# Interface mutations in a nanobody designed against a Lysobacter LprI-domain protein

The target is the lysozyme inhibitor LprI N-terminal domain-containing protein from Lysobacter.

Target sequence: MKPELPFLGTALLCLGLAACSQAESRNATTAADNVVGILQCDDYLAKVNTCIHERVPADRRAALAAEAHQMFATWKEAAADPEHRATLPQACGITLEVAKEDLARYGCTF

Starting nanobody, numbered sequentially along the chain: QVQLQESGGGLVQAGGSLRLSCAASGNISSIYATGWYRQAPGKERELVAGINNDGRTGYADSVKGRFTISRDNAKNTVYLQMNSLKPEDTAVYYCAVSKTPAFIFKTEDSYWGQGTQVTVSS

Co-folded model of the target and the binder:
């Protein structure tokens, strides 16, 4: 510790540490940037990713993972636009209905 | 490079039916998804039905059991059959098509119809 004084230098130092901590926390929390932030969309992604890992044969995994990533990227971008964000629950719900039939061949049930 | 021509809107009494049509022409081979949106005055735009290029469909809860989306591939036309209409279904209805199956109709990846007014009187 040290600082003498409350160190006004302490205030500065704390500010610097707080900024670093927030940057690290924000970086760790930006792992949450791997989610859309809309319940129906994240439900789709969780269910499809589980199906891919547990049931889909290795030779088909890459193609299905790429499709799920395309859905995530499209929905993430739409979530940042207020006009499109309002439609995401329906868009993602419709996409999950379609995915149920496509993935049933691998034994995935949702 | 895709043109959409909407038709079928109008005034109808509550409990009645309308069928909207969305005919697509131009470079339509890249279309993966078609959706019907509606927007009532002062409300945000709402996706009510979608159909992908495999013919699978989905609906918003507010219209399930009353609205049916379908496609005629020979005519490149998507329909929205709206039954048991309620005053709260009053809105401008838009069709949109997208190059992606995500049912998000972004400006660069999608084409939109002009909108058709549906008015349901009580």
């Amino acid at each position: 510790m040290k600082p003498e004084l409350p160190f006004l230098g302490t205030a500065l130092l704390c500010l610097g540490l707080a900024a670093c901590s927030q940057a690290e926390s924000r970086n760790a929390t930006t792992a949450a940037d791997n989610v859309v932030g809309i319940l129906q969309c994240d439900d789709y992604l969780a269910k499809v990713n589980t199906c891919i890992h547990e049931r889909v044969p290795a030779d088909r995994r890459a193609a299905l993972a790429a499709e799920a990533h395309q859905m995530f990227a499209t929905w993430k971008e739409a979530a940042a636009d207020p006009e499109h964000r309002a439609t995401l629950p329906q868009a993602c719900g419709i996409t999950l209905e379609v995915a149920k039939e496509d993935l049933a061949r691998y034994g995935c049930t949702f | 490079q895709v043109q959409l021509q909407e038709s079928g809107g109008g005034l109808v009494q509550a409990g009645g039916s309308l069928r909207l049509s969305c005919a697509a022409s131009g470079n339509i081979s890249s279309i993966y998804a078609t959706g019907w949106y509606r927007q009532a005055p002062g409300k945000e735009r709402e996706l009510v039905a979608g159909i992908n290029n495999d013919g699978r469909t989905g609906y918003a809860d507010s219209v399930k059991g009353r609205f049916t989306i379908s496609r005629d591939n020979a005519k490149n036309t998507v329909y929205l059959q709206m039954n048991s209409l309620k005053p709260e279904d009053t809105a401008v209805y838009y069709c949109a098509v997208s190059k992606t199956p995500a049912f998000i109709f972004k400006t660069e990846d999608s084409y939109w119809g002009q909108g058709t007014q549906v008015t349901v009187s009580s």

All structures, and the effect of every sequence change, are inferred from computational predictions rather than measured.

## CDR3 and CDR2 against the target helices

The first variant, F103L in CDR3, is predicted to diminish binding. The binder's Phe103 rests against target Ala91 and Ile94, whereas the leucine variant cannot be placed reliably on the target. The aromatic ring may cover this nonpolar patch better, though there are no new contacts to compare. The starting design remains the template, the sequence on which the next variant is built.

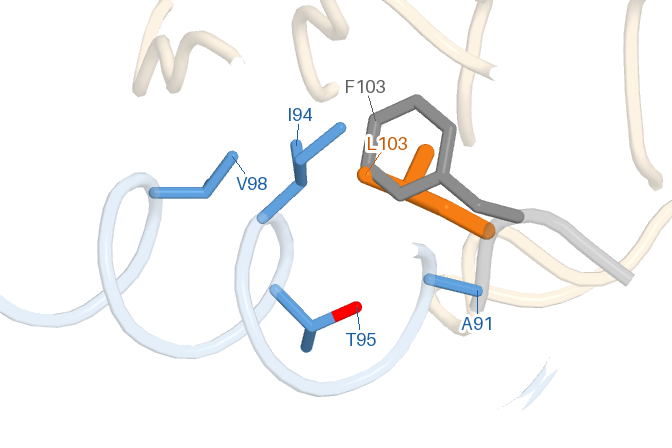
F103L beside target Ala91, Ile94, Thr95 and Val98, with the old side chain gray, the new one orange and target residues blue. Each close-up shows one of several predicted models, with close polar atoms joined by dashes; the text follows the consensus of the predictions, so the two can differ.

D54R, in CDR2, is predicted to boost binding. The original aspartate has no lasting partner, while arginine forms a salt bridge with target Asp102. A long, positive side chain appears to suit this acidic spot better than a short, negative one. Arg54 joins the template.

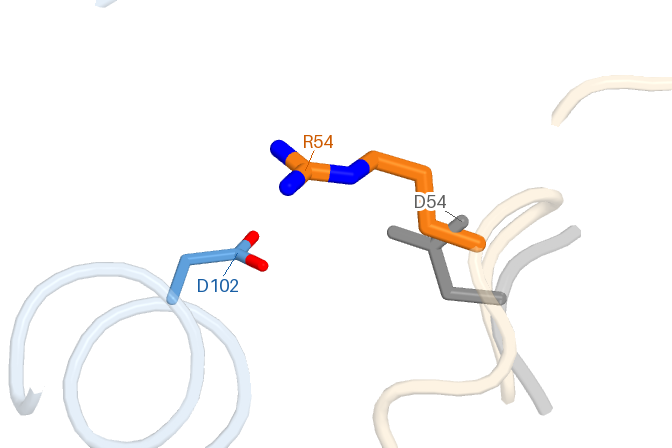
D54R beside target Asp102.

With A102G and K106Y together in CDR3, the nanobody is expected to be a stronger binder. Gly102 gives up alanine's packing against target Thr74 and Trp75 but keeps the backbone hydrogen bond to Trp75. Lys106 touches target His84 and forms a salt bridge with Glu77. Tyrosine trades that bridge for broader contact with target Ala78, His84 and Thr87, including hydrogen bonds to Thr87 and the His84 backbone. Neither mutation can be credited alone, and both are carried forward.

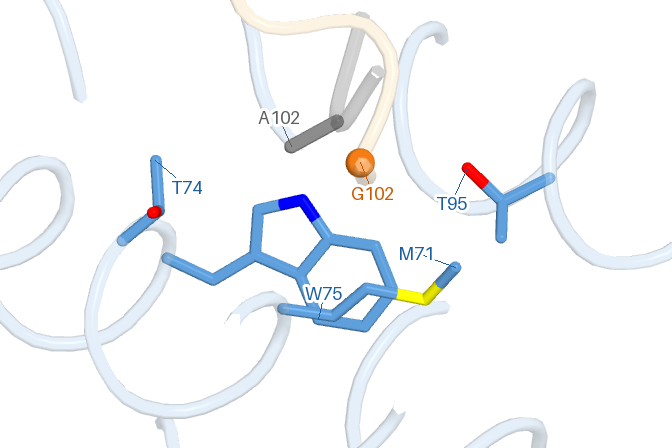
A102G among target Met71, Thr74, Trp75 and Thr95.

## CDR1 and the CDR3 loop

Pairing Y32F in CDR1 with G102P in CDR3 is strongly disfavored by the calculation. Without its hydroxyl, binder residue 32 loses a hydrogen bond to target Glu67 and only grazes it. Pro102 meets target Met71, but the backbone bond to Trp75 disappears, perhaps because proline restricts the loop and has no amide hydrogen. A salt bridge from binder Arg54 to target Glu67 is also lost. The template is unchanged.

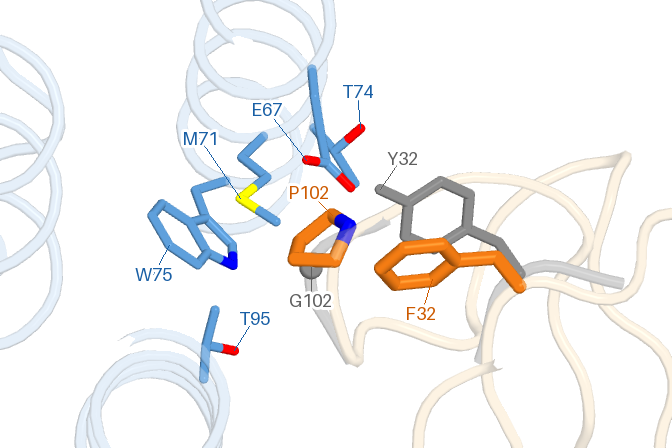
G102P and Y32F with target Glu67, Met71, Thr74 and Trp75.

A different pair at these positions, Y32P and G102Y, is predicted to bind much more weakly. Pro32 lets go of target Glu67 altogether. Tyr102 lies against target Gln70, Met71 and Thr74 but lacks glycine's bond to Trp75. Added side-chain contact seems a poor substitute for the lost hydrogen bonds, and neither mutation is kept.

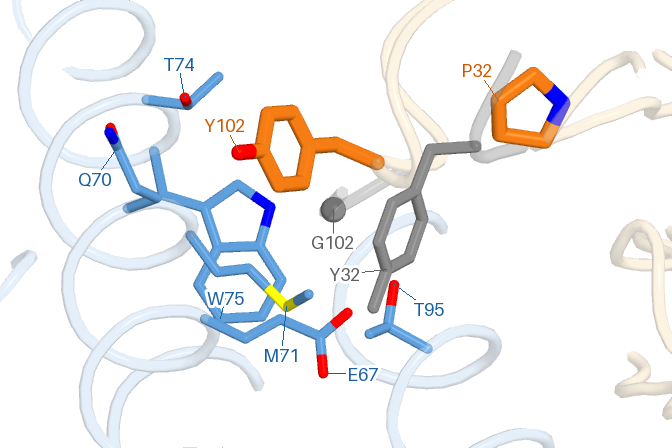
G102Y and Y32P with target Glu67, Gln70, Met71 and Thr74.

The CDR3 variant carrying P101T and F103R is less likely to bind, by the model. In the template, Pro101 sits against target Glu67, Gln70 and Met71, and Phe103 covers target Ala91, Ile94, Thr95 and Val98. The mutated nanobody settles in a different position, where both new residues make only glancing contacts. A charged arginine is plausibly ill suited to the largely nonpolar patch, although the loss of proline may also matter. Both mutations are dropped.

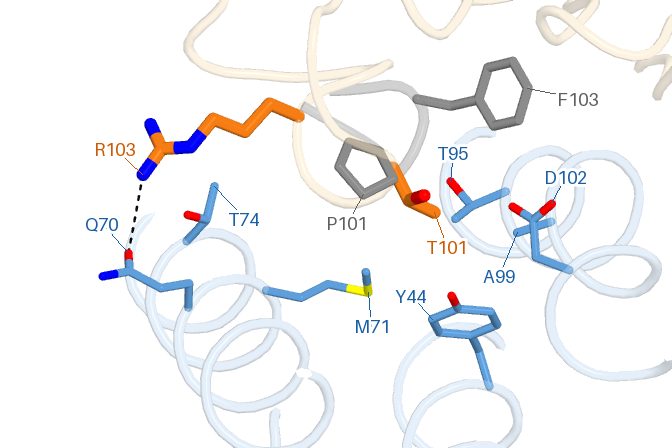
P101T and F103R near target Tyr44, Gln70, Met71, Thr74 and Asp102, with the old binder overlaid on the new pose.

I104N, in CDR3, leaves predicted binding about the same. Isoleucine contacts target Thr74 and Trp75, and asparagine keeps only Thr74. Binder Gly102 gains a backbone hydrogen bond to target Thr95, while binder Tyr106 loses its contact with Ala78 and its bond to His84. These changes may roughly cancel, and the template retains isoleucine.

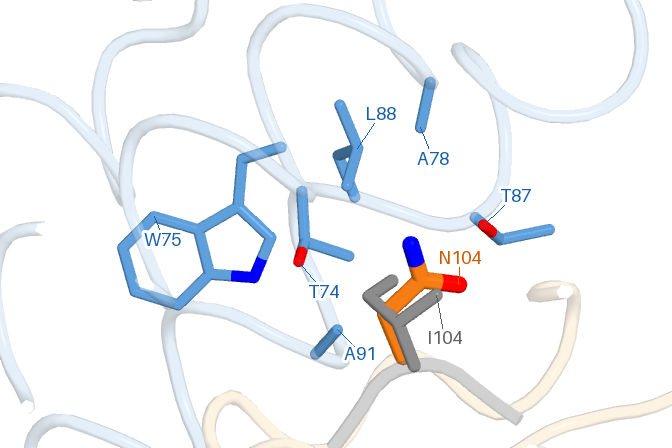
I104N near target Thr74, Trp75 and Ala78.

Further along CDR3, D109N is disfavored by the calculation and is not adopted. Neither aspartate nor asparagine engages the target consistently, so the contacts do not explain the cost of removing this charge.

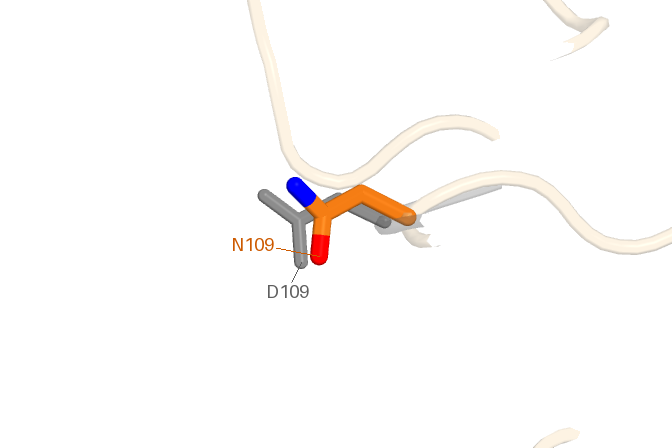
D109N, with no target residue near enough to be drawn.

Combining P101Q and Y106F in CDR3 is predicted to diminish binding sharply. Gln101 keeps target Glu67 but loses proline's contacts with Gln70 and Met71. Phe106 lies against target Ala78, His84 and Leu88 but, lacking a hydroxyl, forms neither of tyrosine's hydrogen bonds to His84 and Thr87. Either loss could account for the result, and the template stands.

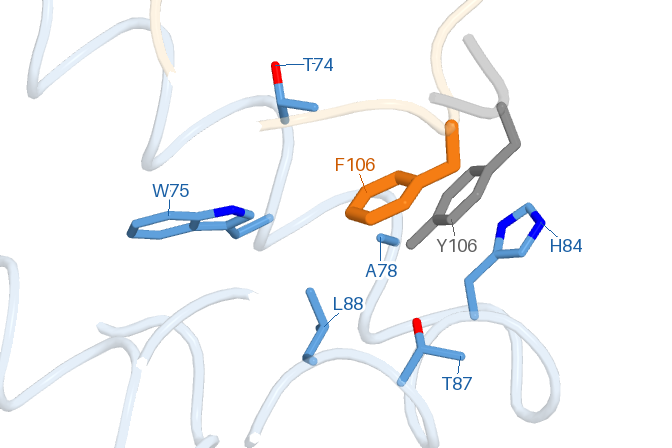
Y106F beside target Ala78, His84, Thr87 and Leu88.

A variant with R54H in CDR2 and G102Y and F103I in CDR3 is expected to be a far weaker binder. Histidine, shorter and mostly uncharged, gives up arginine's salt bridges to target Glu67 and Asp102. Tyr102 exchanges the backbone bond to target Trp75 for contact with Glu67, Gln70 and Met71. Ile103 merely brushes target Ala91 and Thr95, within the patch that phenylalanine covers. The cost cannot be divided among the mutations, and none is retained.

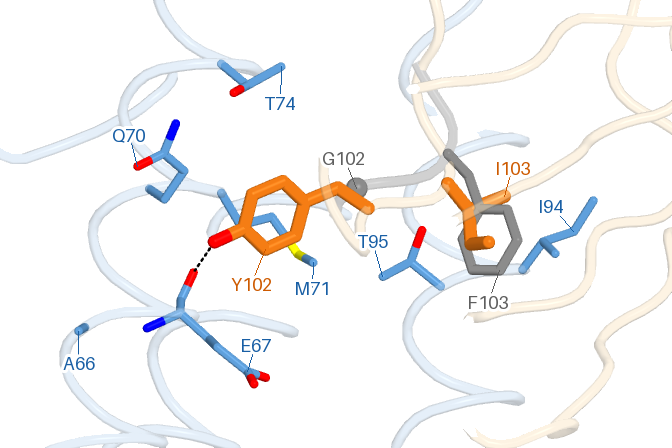
G102Y and F103I with target Glu67, Gln70, Met71, Ile94 and Thr95.

The CDR3 combination of K99R, I104N and E108S is about as likely to bind as the template, by the model. Binder positions 99 and 108 have no persistent target partner before or after. Asn104 replaces isoleucine's packing against target Thr74 and Trp75 with a hydrogen bond to the Thr74 backbone, and binder Gly102 again bonds to target Thr95. Polar gains appear to offset lost packing, and the template stays the same.

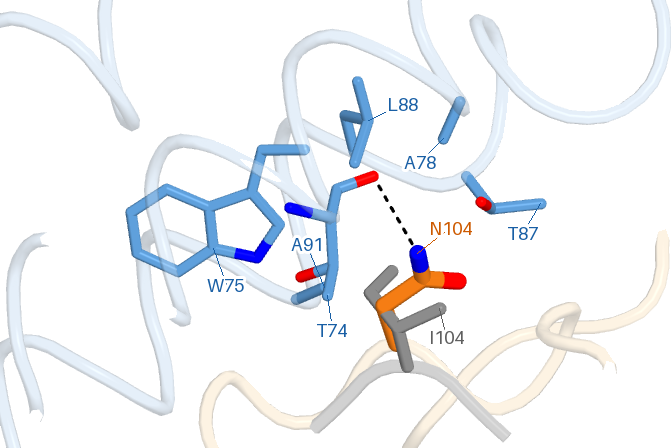
I104N with target Thr74, Trp75, Ala78 and Leu88.

F103Y, I104F and T107I, all in CDR3, are together heavily disfavored by the calculation. The nanobody repositions, and two neighbors effectively swap sides. Residue 103 leaves the target's Ala91–Val98 patch for Met71, while residue 104 leaves target Thr74 and Trp75 for Thr95 and Val98. Ile107 loses threonine's faint contact with target Thr74, and binder Gly102 no longer bonds to Trp75. The enlarged side chains may not fit the original arrangement, and the variant is set aside.

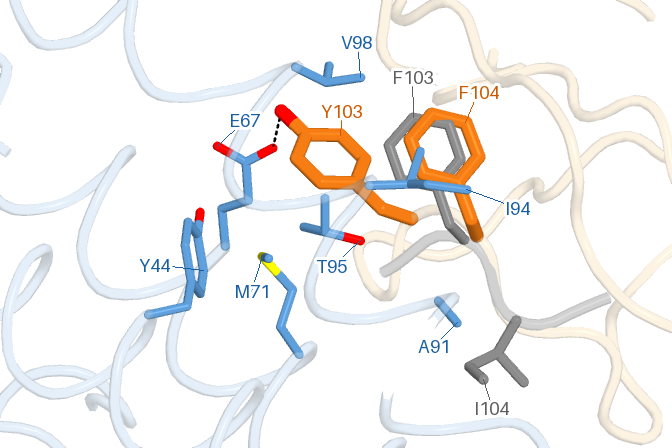
F103Y and I104F with target Met71, Ala91, Ile94, Thr95 and Val98.

## CDR1, CDR2 and the neighboring CDR3 contacts

With N52G in CDR2 and P101N in CDR3, the nanobody is predicted to bind more weakly. Asn52 touches target Val98 and hydrogen-bonds to Asp102, and glycine, having no side chain, does neither. Asn101 keeps target Met71 but not proline's contacts with Glu67 and Gln70. A new salt bridge from binder Arg56 to target Asp102 apparently fails to compensate, and neither mutation is kept.

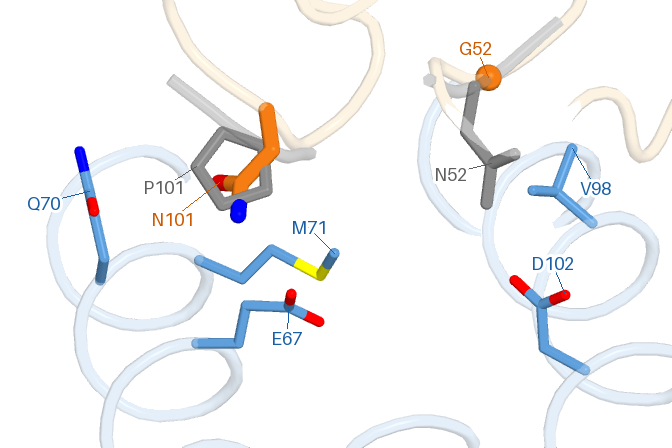
P101N and N52G with target Glu67, Gln70, Met71, Val98 and Asp102.

Y32D, in CDR1, is neither favored nor disfavored by the calculation. It removes tyrosine's packing and hydrogen bond with target Glu67 and puts a negative charge near that acidic residue, so the contacts do not explain the tolerance. The result suggests that the earlier large losses involving binder positions 32 and 102 owe more to replacing Gly102. Tyr32 stays in the template.

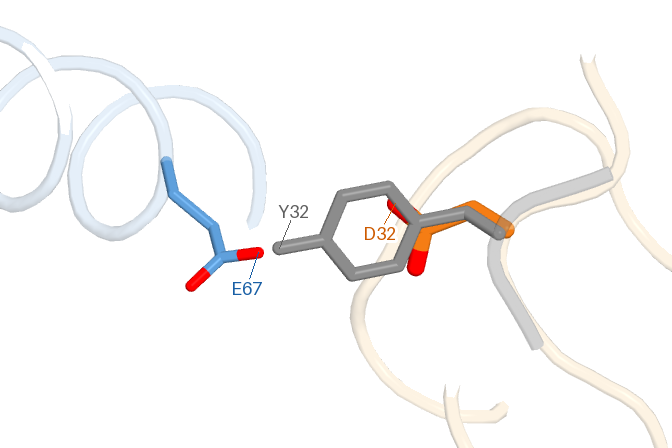
Y32D beside target Glu67.

A33N in CDR1, with I104N and E108S in CDR3, is predicted to boost binding. In place of isoleucine's nonpolar contacts, Asn104 hydrogen-bonds to both the backbone and the side chain of target Thr74. Binder Thr100 also reaches Thr74, and Gly102 gains its bond to target Thr95, although binder Tyr106 loses contact with Ala78.

Binder residues 33 and 108 make no sustained contact in either form. Because the earlier Asn104 variants are neutral, Asn33 may help indirectly, perhaps by positioning CDR3, but it is not tested alone. All three mutations enter the template.

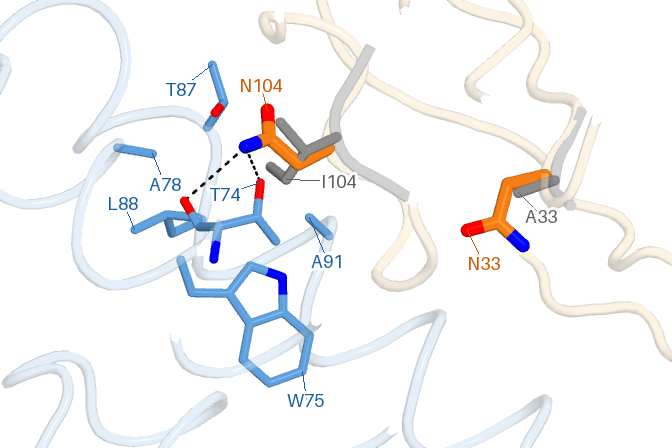
I104N and A33N with target Thr74, Trp75 and Ala78.

The single CDR3 mutation P101Y makes the nanobody far less likely to bind, by the model. Tyrosine retains proline's contacts with target Glu67, Gln70 and Met71 and even adds a backbone hydrogen bond to Gln70. However, binder Tyr32 loses its hold on target Glu67, and binder Phe103 no longer reaches Ala91. Compact, rigid proline may shape the loop in a way that accommodates its neighbors. It remains in the template.

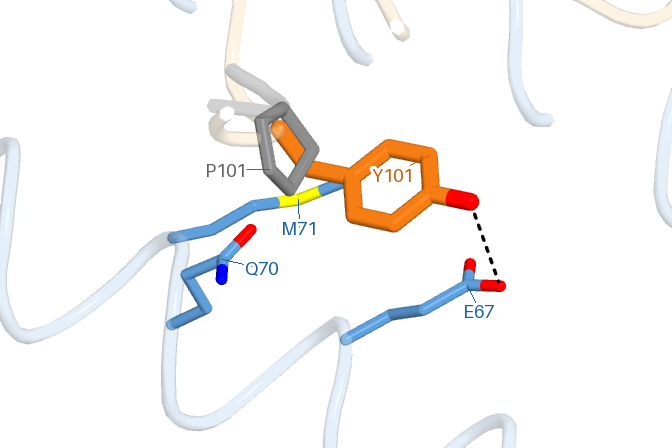
P101Y beside target Glu67, Gln70 and Met71.

In CDR2, N52Y with R54I is expected to give a much weaker binder. Tyr52 still touches target Val98 but lacks asparagine's hydrogen bond to Asp102. Ile54 loses arginine's salt bridge to the same target residue and finds no other partner. Removing both polar links to this carboxylate is a likely cause, and the pair is not adopted.

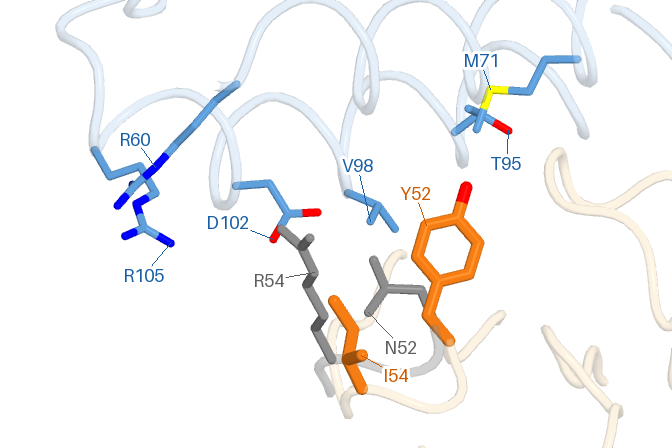
N52Y and R54I near target Val98, Asp102 and Arg105.

The variant combining T57K in CDR2 with F103Y in CDR3 is predicted to bind more weakly. Like threonine, Lys57 only skims target Glu97, Val98 and Glu101, so its charge gains no salt bridge. Tyr103 moves to target Val98, Ala99 and Asp102, hydrogen-bonding to the last and abandoning Ala91, Ile94 and Thr95. Binder Gly102 also loses its bond to Thr95. The hydroxyl may draw the ring out of its nonpolar seat, and the template is left as it is.

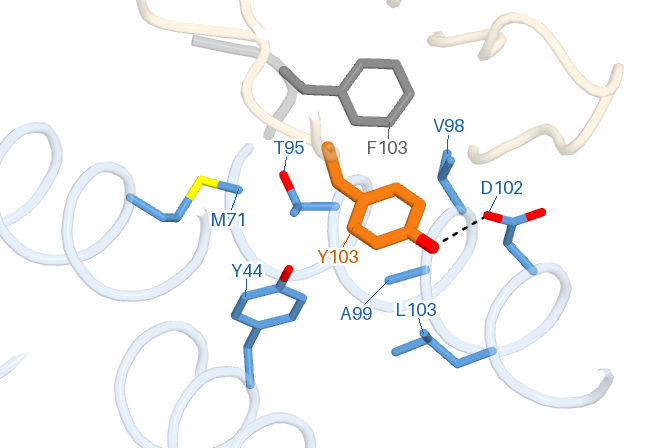
F103Y near target Thr95, Val98, Ala99 and Asp102, with the old binder overlaid on the new pose.

T57R in CDR2, with F103W and Y106D in CDR3, is predicted to diminish binding greatly. Arg57 turns a marginal contact with target Glu101 into a backbone hydrogen bond. Trp103 covers much of phenylalanine's patch but misses target Ile94, and the short, charged Asp106 keeps target His84 but loses Thr87. The links from binder Thr100 to target Thr74 and from Gly102 to Thr95 also vanish, suggesting a poorer fit along CDR3. None of these mutations is kept.

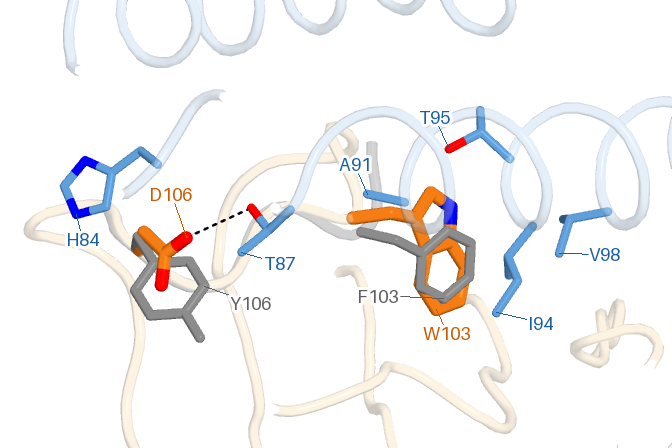
F103W and Y106D with target His84, Thr87, Ala91, Ile94 and Val98.

## The complete interface

The best design carries A33N, D54R, A102G, I104N, K106Y and E108S. It is predicted to bind far more tightly than the starting nanobody, and its interface is modelled with confidence.

Final nanobody: QVQLQESGGGLVQAGGSLRLSCAASGNISSIYNTGWYRQAPGKERELVAGINNRGRTGYADSVKGRFTISRDNAKNTVYLQMNSLKPEDTAVYYCAVSKTPGFNFYTSDSYWGQGTQVTVSS

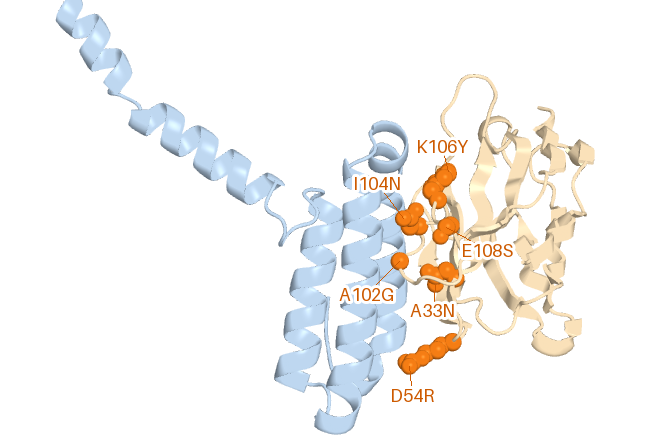
The whole final complex, with the target pale blue, the binder pale orange and side chains that differ from the start as orange spheres.

The predictions favor a CDR3 built around Pro101, Gly102 and Phe103. Proline fits against target Glu67, Gln70 and Met71, glycine offers its backbone to target Trp75 and Thr95, and a plain phenyl ring covers target Ala91, Ile94, Thr95 and Val98. Every variant that replaces one of these residues is disfavored, although most carry other mutations too. Tyrosine is the preferred residue at binder position 106, against target His84 and Thr87, on evidence from combined mutations only. Position 104 accepts isoleucine or an asparagine that can hydrogen-bond to target Thr74.

Opposite the target's acidic residues, the predictions favor positive charges and hydrogen-bond donors that reach a partner, most clearly Arg54 and probably Asn52 at target Asp102. Untested supporting contacts link binder Arg56 to target Glu101 and Asp102, binder Tyr59 and Lys64 to target Glu97, and binder Leu47 to target Gln90 and Ile94.

The calculations argue against bulk at binder positions 101 and 102, proline at 102, a change of size or polarity at 103, and stripping target Asp102 of its polar partners. They also favor keeping binder Asp109, for reasons the contacts do not reveal.